Researcher: How does a small helical protein grip a site where exposed strands, partly nonpolar and partly polar, lie among arginines and a lysine? The target is pyridoxamine 5'-phosphate oxidase from Streptomyces, and the binder is a 93-residue minibinder.

Target sequence: MSRATAELPAATRAFLTSPRTAAFTTLRPDGTPHVTPVRFSFDADTGLVRVTTRAGARKAWNVVAGGSAARVALCQADGFRWVTLEGRAAVTDDPARLAEAVRRYTNRYRAAPPAPPDLVVIEIAVDRVLSLNL

Starting binder: HKVTLEEFVAIVGQKNPDIALYVALLFGEDDKYVEDTLKEQLDEEQVEHMRKIIRLLKDNKGNLSEENFKEAFEAFLPLDKEYEAEMKKAEQQ

Structure prediction before any mutation:
């Protein structure tokens, strides 16, 4: 469990359960940012964010290229309210971890994610939370 | 008078921040990237509407005439309705 997420205010936790799209930032190998809209799930108990995507997607490549040092950020905003979740990320295609990502996505959005043959999940161990008006 | 990209995003964002986010982040990207990104998250009908909005903005370099704004906003309305229904259903479980 991440210390950063263990004591999130109730309003912040409730905001993060909303089935909203977020801006997800990864770093290209040259250090420039890549920002894309994603759907995600957040497990406040373990501090883990999950983003399903294709193995060939730029965001997945950026995380793989960064290795054990890959830092990412995910920001959910709605008007003047926002939360940014920062942490280290890794990509996996492990069947059990994919199934968990699909289950959490489905619970959050009430629909299964797209499931291409090269489906992977980016798992983000959140270690820093920034927020405003939450 | 013309409606800028920023004004369009602000208007749309008042009603649907998720759709506004897609527009804001994808406007400057090439067509293949836009298409691939939309298809990762949206169903076919939503992709069709979003593609129309982004195409209108790109073709007009982010400055919409009244006619182009009406066209883009008309593509937004059914997309917004479907998106909000999706969210309401998800919130109610």
């Amino acid at each position: 469990m991440s210390r950063a997420t263990a004591e999130l205010p109730a309003a912040t936790r409730a905001f993060l359960t909303s089935p909203r799209t977020a801006a997800f930032t990864t770093l290209r190998p040259d250090g420039t940012p890549h920002v894309t809209p994603v759907r995600f799930s957040f497990d406040a108990d373990t501090g883990l964010v999950r983003v399903t995507t294709r193995a060939g997607a730029r965001k997945a490549w950026n995380v793989v290229a960064g290795g054990s040092a890959a830092r990412v950020a995910l920001c959910q905003a709605d008007g003047f309210r926002w939360v940014t979740l920062e942490g280290r990320a890794a990509v996996t295609d492990d069947p059990a971890r994919l199934a968990e990502a699909v289950r959490r996505y489905t619970n959050r959005y009430r629909a299964a994610p797209p499931a291409p043959p090269d489906l992977v999940v980016i798992e983000i161990a959140v270690d820093r939370v920034l927020s405003l008006n939450l | 008078h013309k409606v800028t990209l920023e004004e369009f995003v602000a208007i749309v964002g008042q009603k649907n921040p998720d759709i506004a986010l897609y527009v804001a982040l994808l406007f400057g990207e090439d067509d293949k990237y836009v298409e691939d990104t939309l298809k990762e998250q949206l169903d076919e009908e939503q992709v069709e509407h979003m593609r129309k909005i982004i195409r209108l903005l790109k073709d007009n370099k982010g400055n919409l005439s009244e006619e182009n704004f009406k066209e883009a906003f008309e593509a937004f309305l059914p997309l917004d309705k479907e998106y909000e229904a999706e969210m309401k259903k998800a919130e109610q479980q």

Modeller: All structures and effects on binding here are a model's predictions, presumably reasonable guesses, but not measurements. The binder faces the site with helices 2, 3 and 5. Each candidate is compared with the parent, the best design up to that point.

Researcher: What happens on changing tyrosine 22 to threonine, in helix 2?

Modeller: Predicted affinity falls sharply. The tyrosine rests against the target's Thr21 and Pro37, and the candidate has no reliable placement. Aromatic rings pair well with proline, and threonine is probably too short to cover that surface.

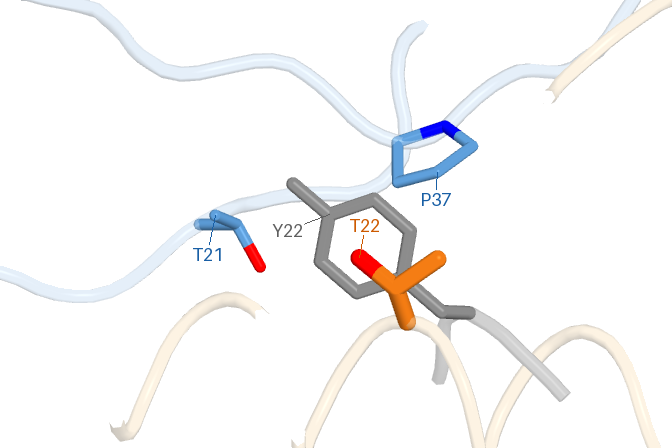
Tyrosine 22 to threonine beside target Thr21 and Pro37, with the old side chain gray, the new one orange and target residues blue. Dashes in these pictures mark polar contacts in a single prediction; only those that persist from model to model count as bonds in the text.

Researcher: And lysine 39 to leucine with glutamate 40 to histidine, in helix 3?

Modeller: The pair underperforms badly in silico, leaving the binding mode uncertain. Lys39 only grazes the target's Pro114, whereas Glu40 hydrogen-bonds to target Thr53 and forms a salt bridge with Lys59. Losing the acid is a plausible cause, though the two mutations cannot be separated.

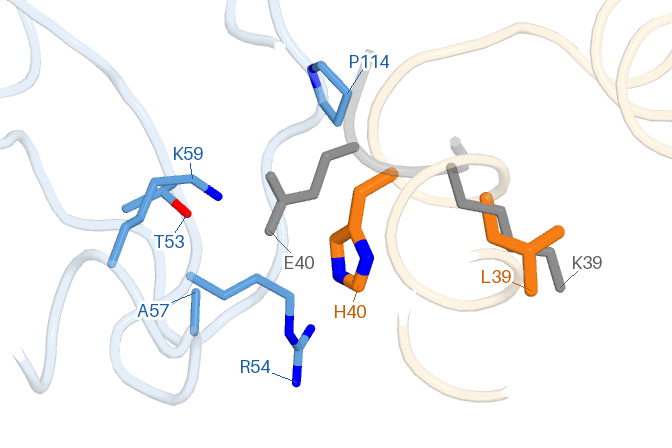
Glutamate 40 to histidine and lysine 39 to leucine, overlaid on the parent's pose near target Thr53, Lys59 and Pro114.

Researcher: What about leucine 25 to asparagine, plus tyrosine 83 to methionine in helix 5?

Modeller: There is a large fall in predicted affinity, and no dependable complex. Leu25 covers the target's Val35, Thr36 and Pro37, while Tyr83 hydrogen-bonds to its Thr21. Asparagine brings a polar amide to a largely nonpolar patch, and methionine lacks the hydroxyl, so either could be responsible.

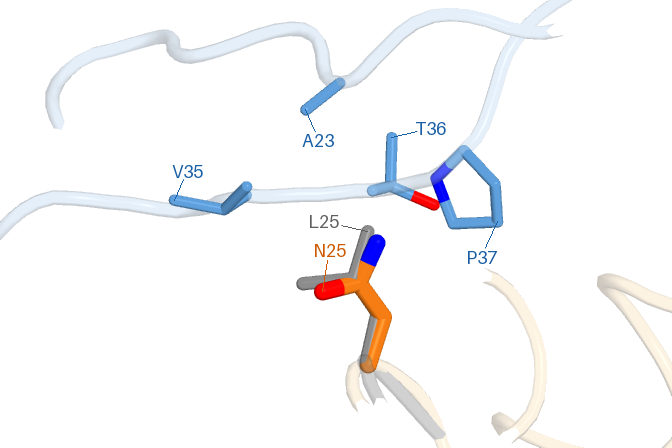
Leucine 25 to asparagine, overlaid on the parent's pose by target Val35, Thr36 and Pro37.

Researcher: How does leucine 25 to isoleucine fare alone?

Modeller: It falls far short of the parent in silico, with no trustworthy pose. Isoleucine is just as nonpolar but branches nearer the backbone, which suggests that the target's Val35 to Pro37 stretch favors leucine's particular shape.

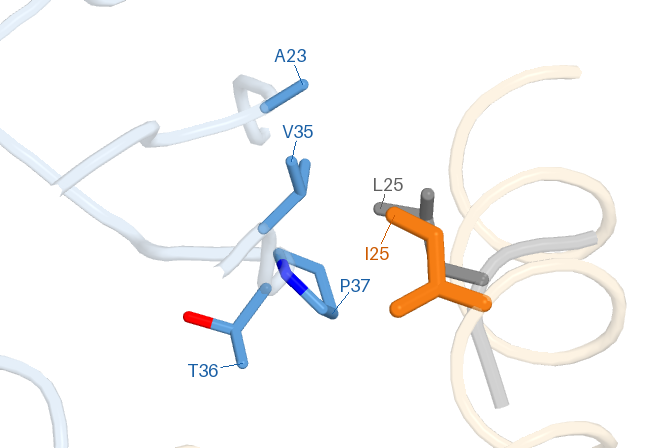
Leucine 25 to isoleucine beside target Ala23, Val35, Thr36 and Pro37.

Researcher: And glutamate 40 to aspartate?

Modeller: Predicted affinity rises, and this becomes the parent. Asp40 keeps the bonds to target Thr53 and Lys59, nestles against Thr53 and adds a hydrogen bond to the Arg54 backbone. The shorter acid seems to fit more snugly. Elsewhere, binder Asp18 gains a hydrogen bond to target Thr21, while binder Tyr33 and Gln41 lose some packing.

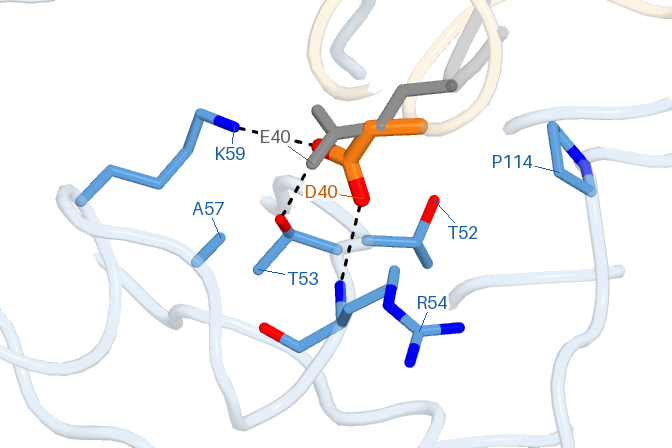
Glutamate 40 to aspartate among target Thr53, Arg54 and Lys59.

Researcher: What does tyrosine 22 to leucine do?

Modeller: It underperforms heavily in silico, and its position on the target is unresolved. With threonine also faring poorly, the target's Thr21 and Pro37 appear to favor tyrosine's broad ring over smaller side chains, polar or not.

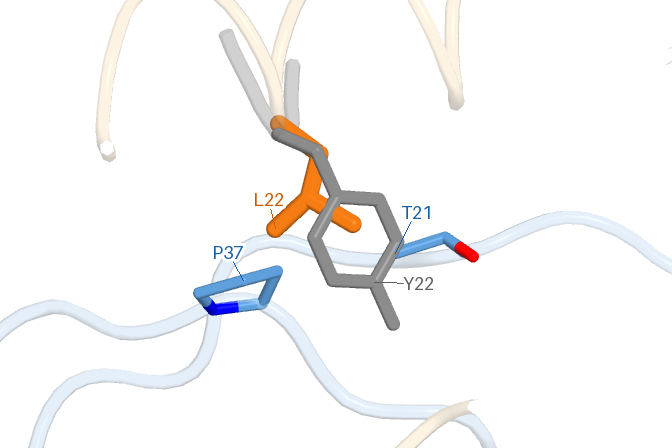
Tyrosine 22 to leucine, overlaid on the parent's pose by target Thr21 and Pro37.

Researcher: And proline 17 to histidine, in helix 2?

Modeller: Predicted affinity falls steeply. The proline leans on the target's Arg20, and with histidine no convincing complex emerges. Proline's compact ring may both fit against the arginine and hold the local backbone in shape.

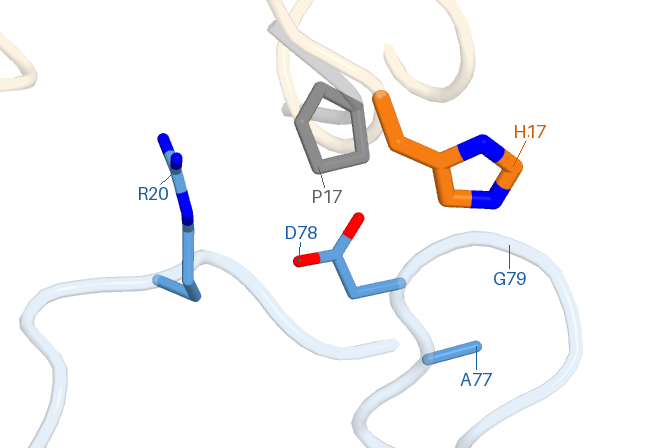
Proline 17 to histidine, overlaid on the parent's pose near target Arg20 and Asp78.

Researcher: What comes of threonine 37 to leucine, in helix 3?

Modeller: A large fall in predicted affinity. Threonine touches the target's Pro37, and leucine reaches both Pro37 and Thr36, while helix 5 also picks up interactions. The contacts do not explain this loss.

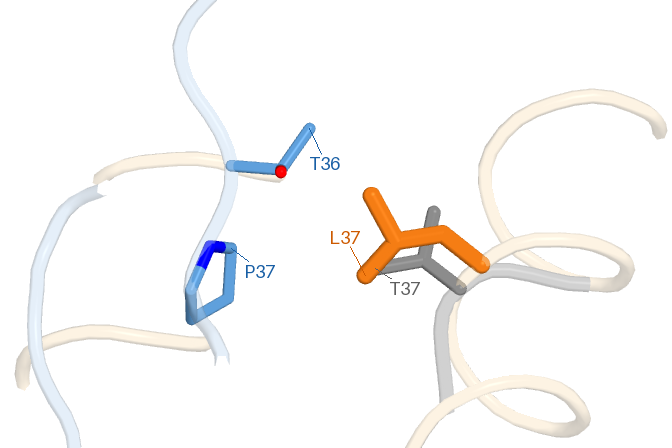
Threonine 37 to leucine beside target Thr36 and Pro37.

Researcher: And glutamine 41 to leucine, one turn along?

Modeller: In silico it underperforms by a wide margin, without a settled pose. Gln41 lies against the target's Val38 and hydrogen-bonds to the backbone at Arg39 and Thr52. Leucine's side chain cannot do that, and probably leaves those backbone groups without partners.

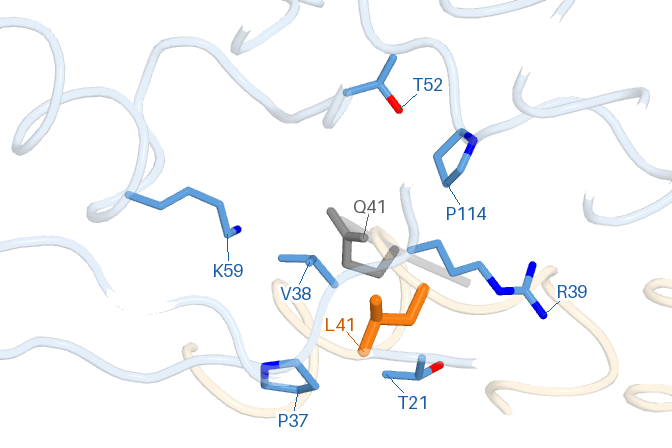
Glutamine 41 to leucine, overlaid on the parent's pose near target Val38, Arg39 and Thr52.

Researcher: What about leucine 21 to valine with glutamine 46 to glutamate, in helices 2 and 4?

Modeller: Predicted affinity falls a long way, and the placement becomes unreliable. Leu21 spans the target's Thr21, Ala22, Ala23 and Pro37, while Gln46 just brushes its Arg39. Valine's shorter reach is the likelier cause, but it is not isolated here.

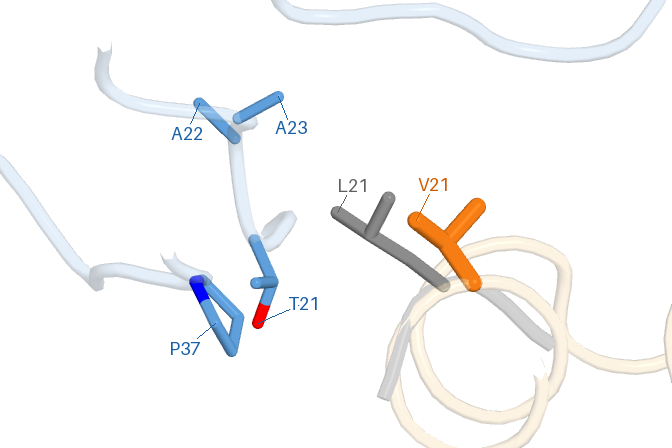
Leucine 21 to valine, overlaid on the parent's pose by target Thr21, Ala22, Ala23 and Pro37.

Researcher: And threonine 37 to glutamate together with glutamine 41 to aspartate?

Modeller: This candidate outperforms the parent in silico and replaces it. Glu37 trades contact with target Pro37 for a hydrogen bond to Thr36 and salt bridges with Arg54 and Lys59. Asp41 still bonds to the target's Arg39 backbone, and exchanges Val38 and Thr52 for packing against Arg39 and a hydrogen bond to Tyr105.

The binder shifts, bringing its Leu26 onto target Pro37 and its Asp18 into a salt bridge with Arg20, while a few contacts lapse, including Asp40's bond to the Arg54 backbone. Added negative charge plausibly suits this basic surface, though the credit belongs to the pair.

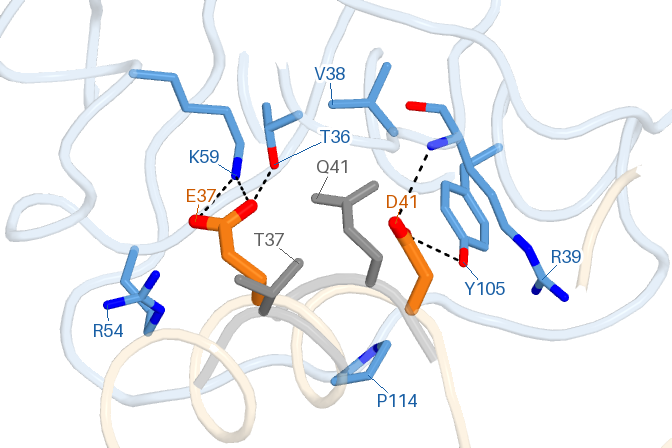
Glutamine 41 to aspartate and threonine 37 to glutamate among target Thr36, Arg39, Arg54, Lys59 and Tyr105.

Researcher: How do aspartate 18 to proline and leucine 26 to alanine fare, in helix 2?

Modeller: They underperform severely in silico, giving no credible pose. Asp18 pairs with the target's Arg20 and hydrogen-bonds to its Thr21 backbone, and Leu26 covers its Pro37. Proline removes the charge and may distort the helix, while alanine offers little cover. Either could matter.

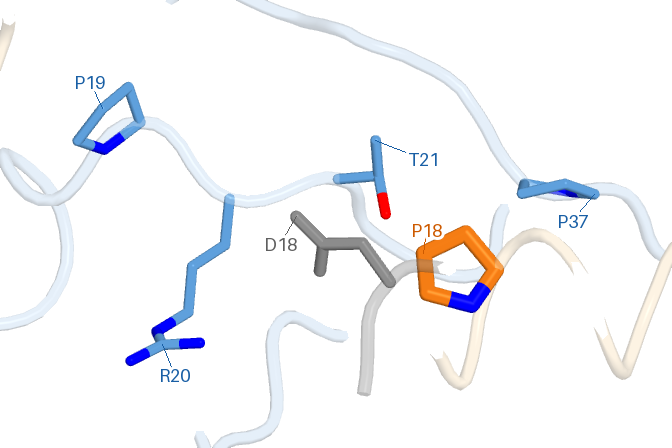
Aspartate 18 to proline near target Arg20 and Thr21.

Researcher: And methionine 87 to lysine, in helix 5?

Modeller: Predicted affinity falls greatly. Methionine sits against the target's Pro19, whereas lysine puts a positive charge near its Arg20, so repulsion is a likely explanation. Binder Pro17 also loses touch with Arg20, and binder Asp36 and Glu37 lose contacts with target Arg54.

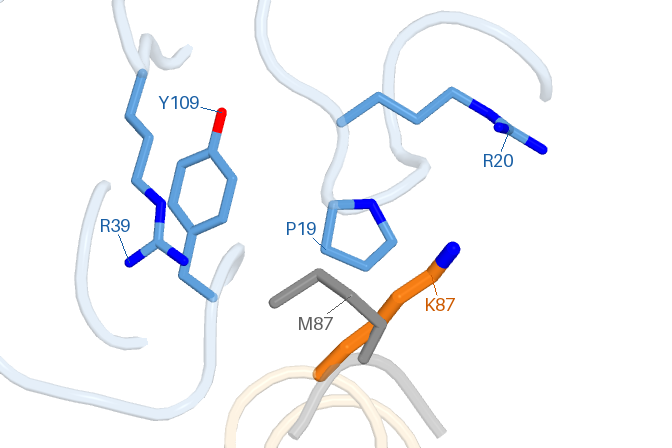
Methionine 87 to lysine near target Pro19 and Arg20.

Researcher: What about proline 17 to aspartate with aspartate 40 to leucine?

Modeller: The result is a steep fall in predicted affinity. In place of proline's contact with target Arg20, Asp17 bonds to the Gly79 backbone but sits near the like-charged Asp78. Leu40 still touches target Thr53, yet gives up the hydrogen bond to it and the salt bridges with Arg54 and Lys59. Both changes look electrostatically unfavorable, and their shares are unknown.

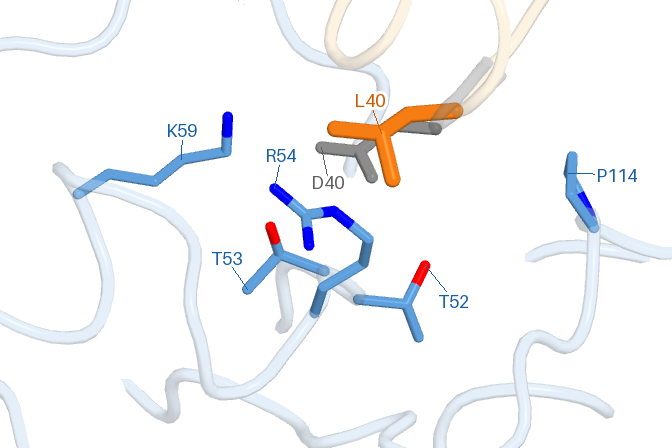
Aspartate 40 to leucine beside target Thr53, Arg54 and Lys59.

Researcher: And aspartate 18 to lysine with glutamate 37 to threonine?

Modeller: This one underperforms drastically in silico, and its binding mode is unclear. Lysine reverses the charge facing the target's Arg20, while threonine removes the acid serving its Arg54 and Lys59. Either could account for the loss.

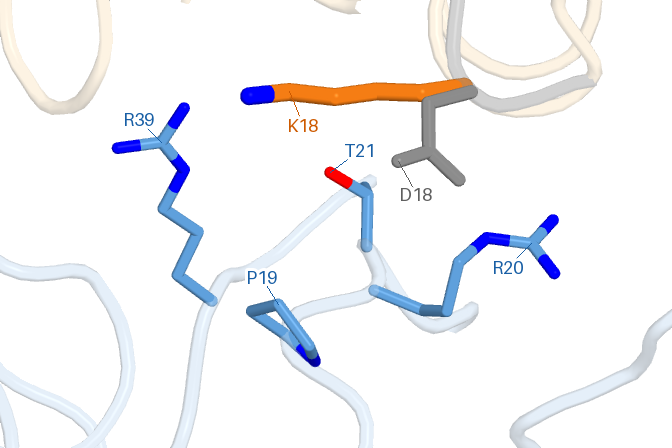
Aspartate 18 to lysine, overlaid on the parent's pose near target Arg20 and Thr21.

Researcher: What does glutamate 37 to serine do by itself?

Modeller: Predicted affinity falls far below the parent's. Serine hardly reaches the target's Thr36, and the glutamate's salt bridges disappear. The pose moves, binder Asp40 loses its bridge to target Arg54, and helix 5 loses contact with target Pro19. Glu37's length and charge seem to anchor this arrangement.

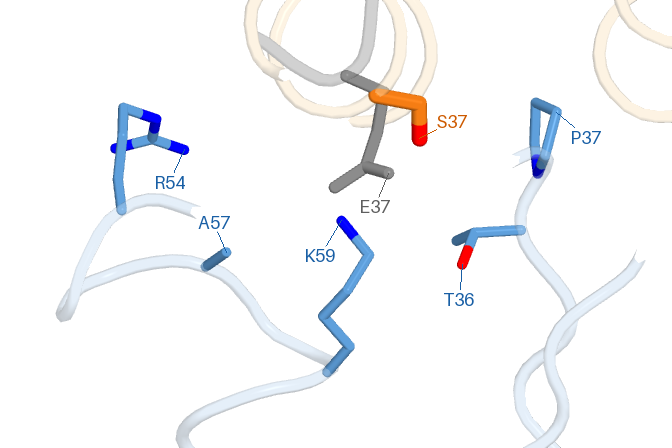
Glutamate 37 to serine near target Thr36, Arg54 and Lys59.

Researcher: And aspartate 80 to asparagine, in helix 5?

Modeller: Predicted affinity rises, making this the parent. Neither side chain touches the target consistently, and binder Tyr33 loses its packing against target His34, so the contacts leave the gain unexplained.

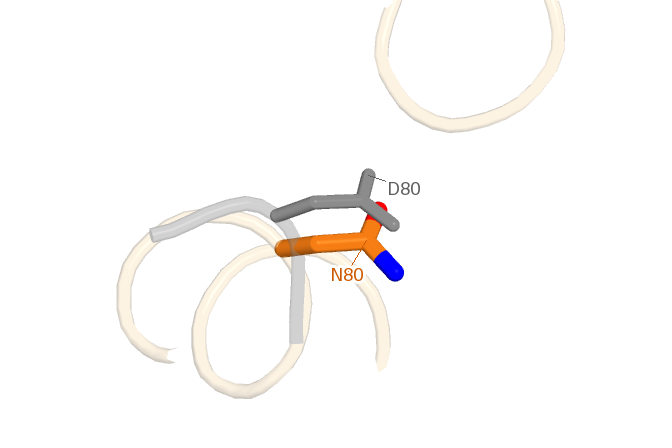
Aspartate 80 to asparagine, with no target residue close enough to be drawn.

Researcher: What about leucine 21 to histidine with leucine 25 to valine?

Modeller: They underperform by far in silico, with no well-defined complex. Leu21 lies on the target's Thr21 and Ala22, and Leu25 on its Ala23 and Val35 to Pro37. Histidine is more polar, and valine is shorter and branched like the earlier isoleucine, so either may spoil the fit.

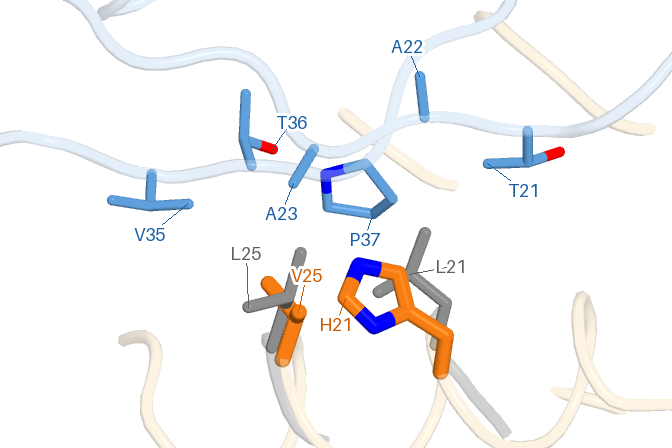
Leucine 25 to valine and leucine 21 to histidine, overlaid on the parent's pose near target Thr21 to Ala23 and Val35 to Pro37.

Researcher: Which design is best overall?

Modeller: The one carrying threonine 37 to glutamate, glutamate 40 to aspartate, glutamine 41 to aspartate and aspartate 80 to asparagine. It far outperforms the start in silico, and its interface is predicted with confidence.

Final binder: HKVTLEEFVAIVGQKNPDIALYVALLFGEDDKYVEDELKDDLDEEQVEHMRKIIRLLKDNKGNLSEENFKEAFEAFLPLNKEYEAEMKKAEQQ

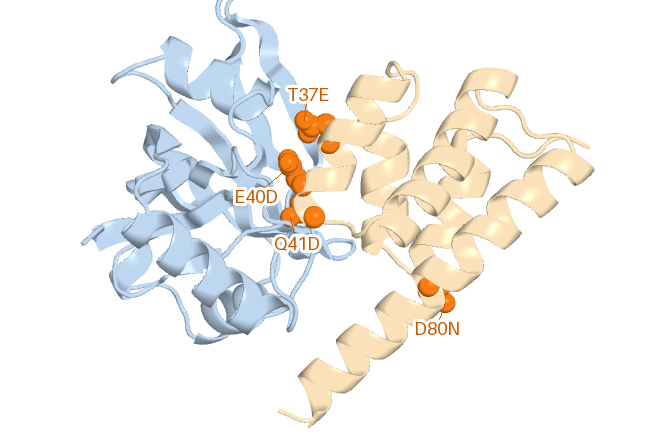
The final complex, with the target pale blue, the binder pale orange and side chains that differ from the start as orange spheres.

Researcher: So what does this target want from a binder?

Modeller: The predictions favor a closely fitted nonpolar face flanked by acids. On binder helix 2, Tyr22's ring and Leu25's shape suit the strand surface around target Pro37, and Pro17 suits target Arg20. Leu21, Leu26 and the acidic Asp18 also look worth keeping, though they change only in paired mutations.

On helix 3, the predictions favor a long acid at 37 and a short one at 40, facing the target's Thr36, Thr53, Arg54 and Lys59. Position 41 appears to need a hydrogen-bonding side chain for the target's Arg39 backbone. On helix 5, Met87 supplies uncharged cover for target Pro19, and Asn80 is favored for unclear reasons.

They disfavor positive charge near target Arg20, leucine at the polar positions of helix 3, and smaller or differently branched replacements on the nonpolar face.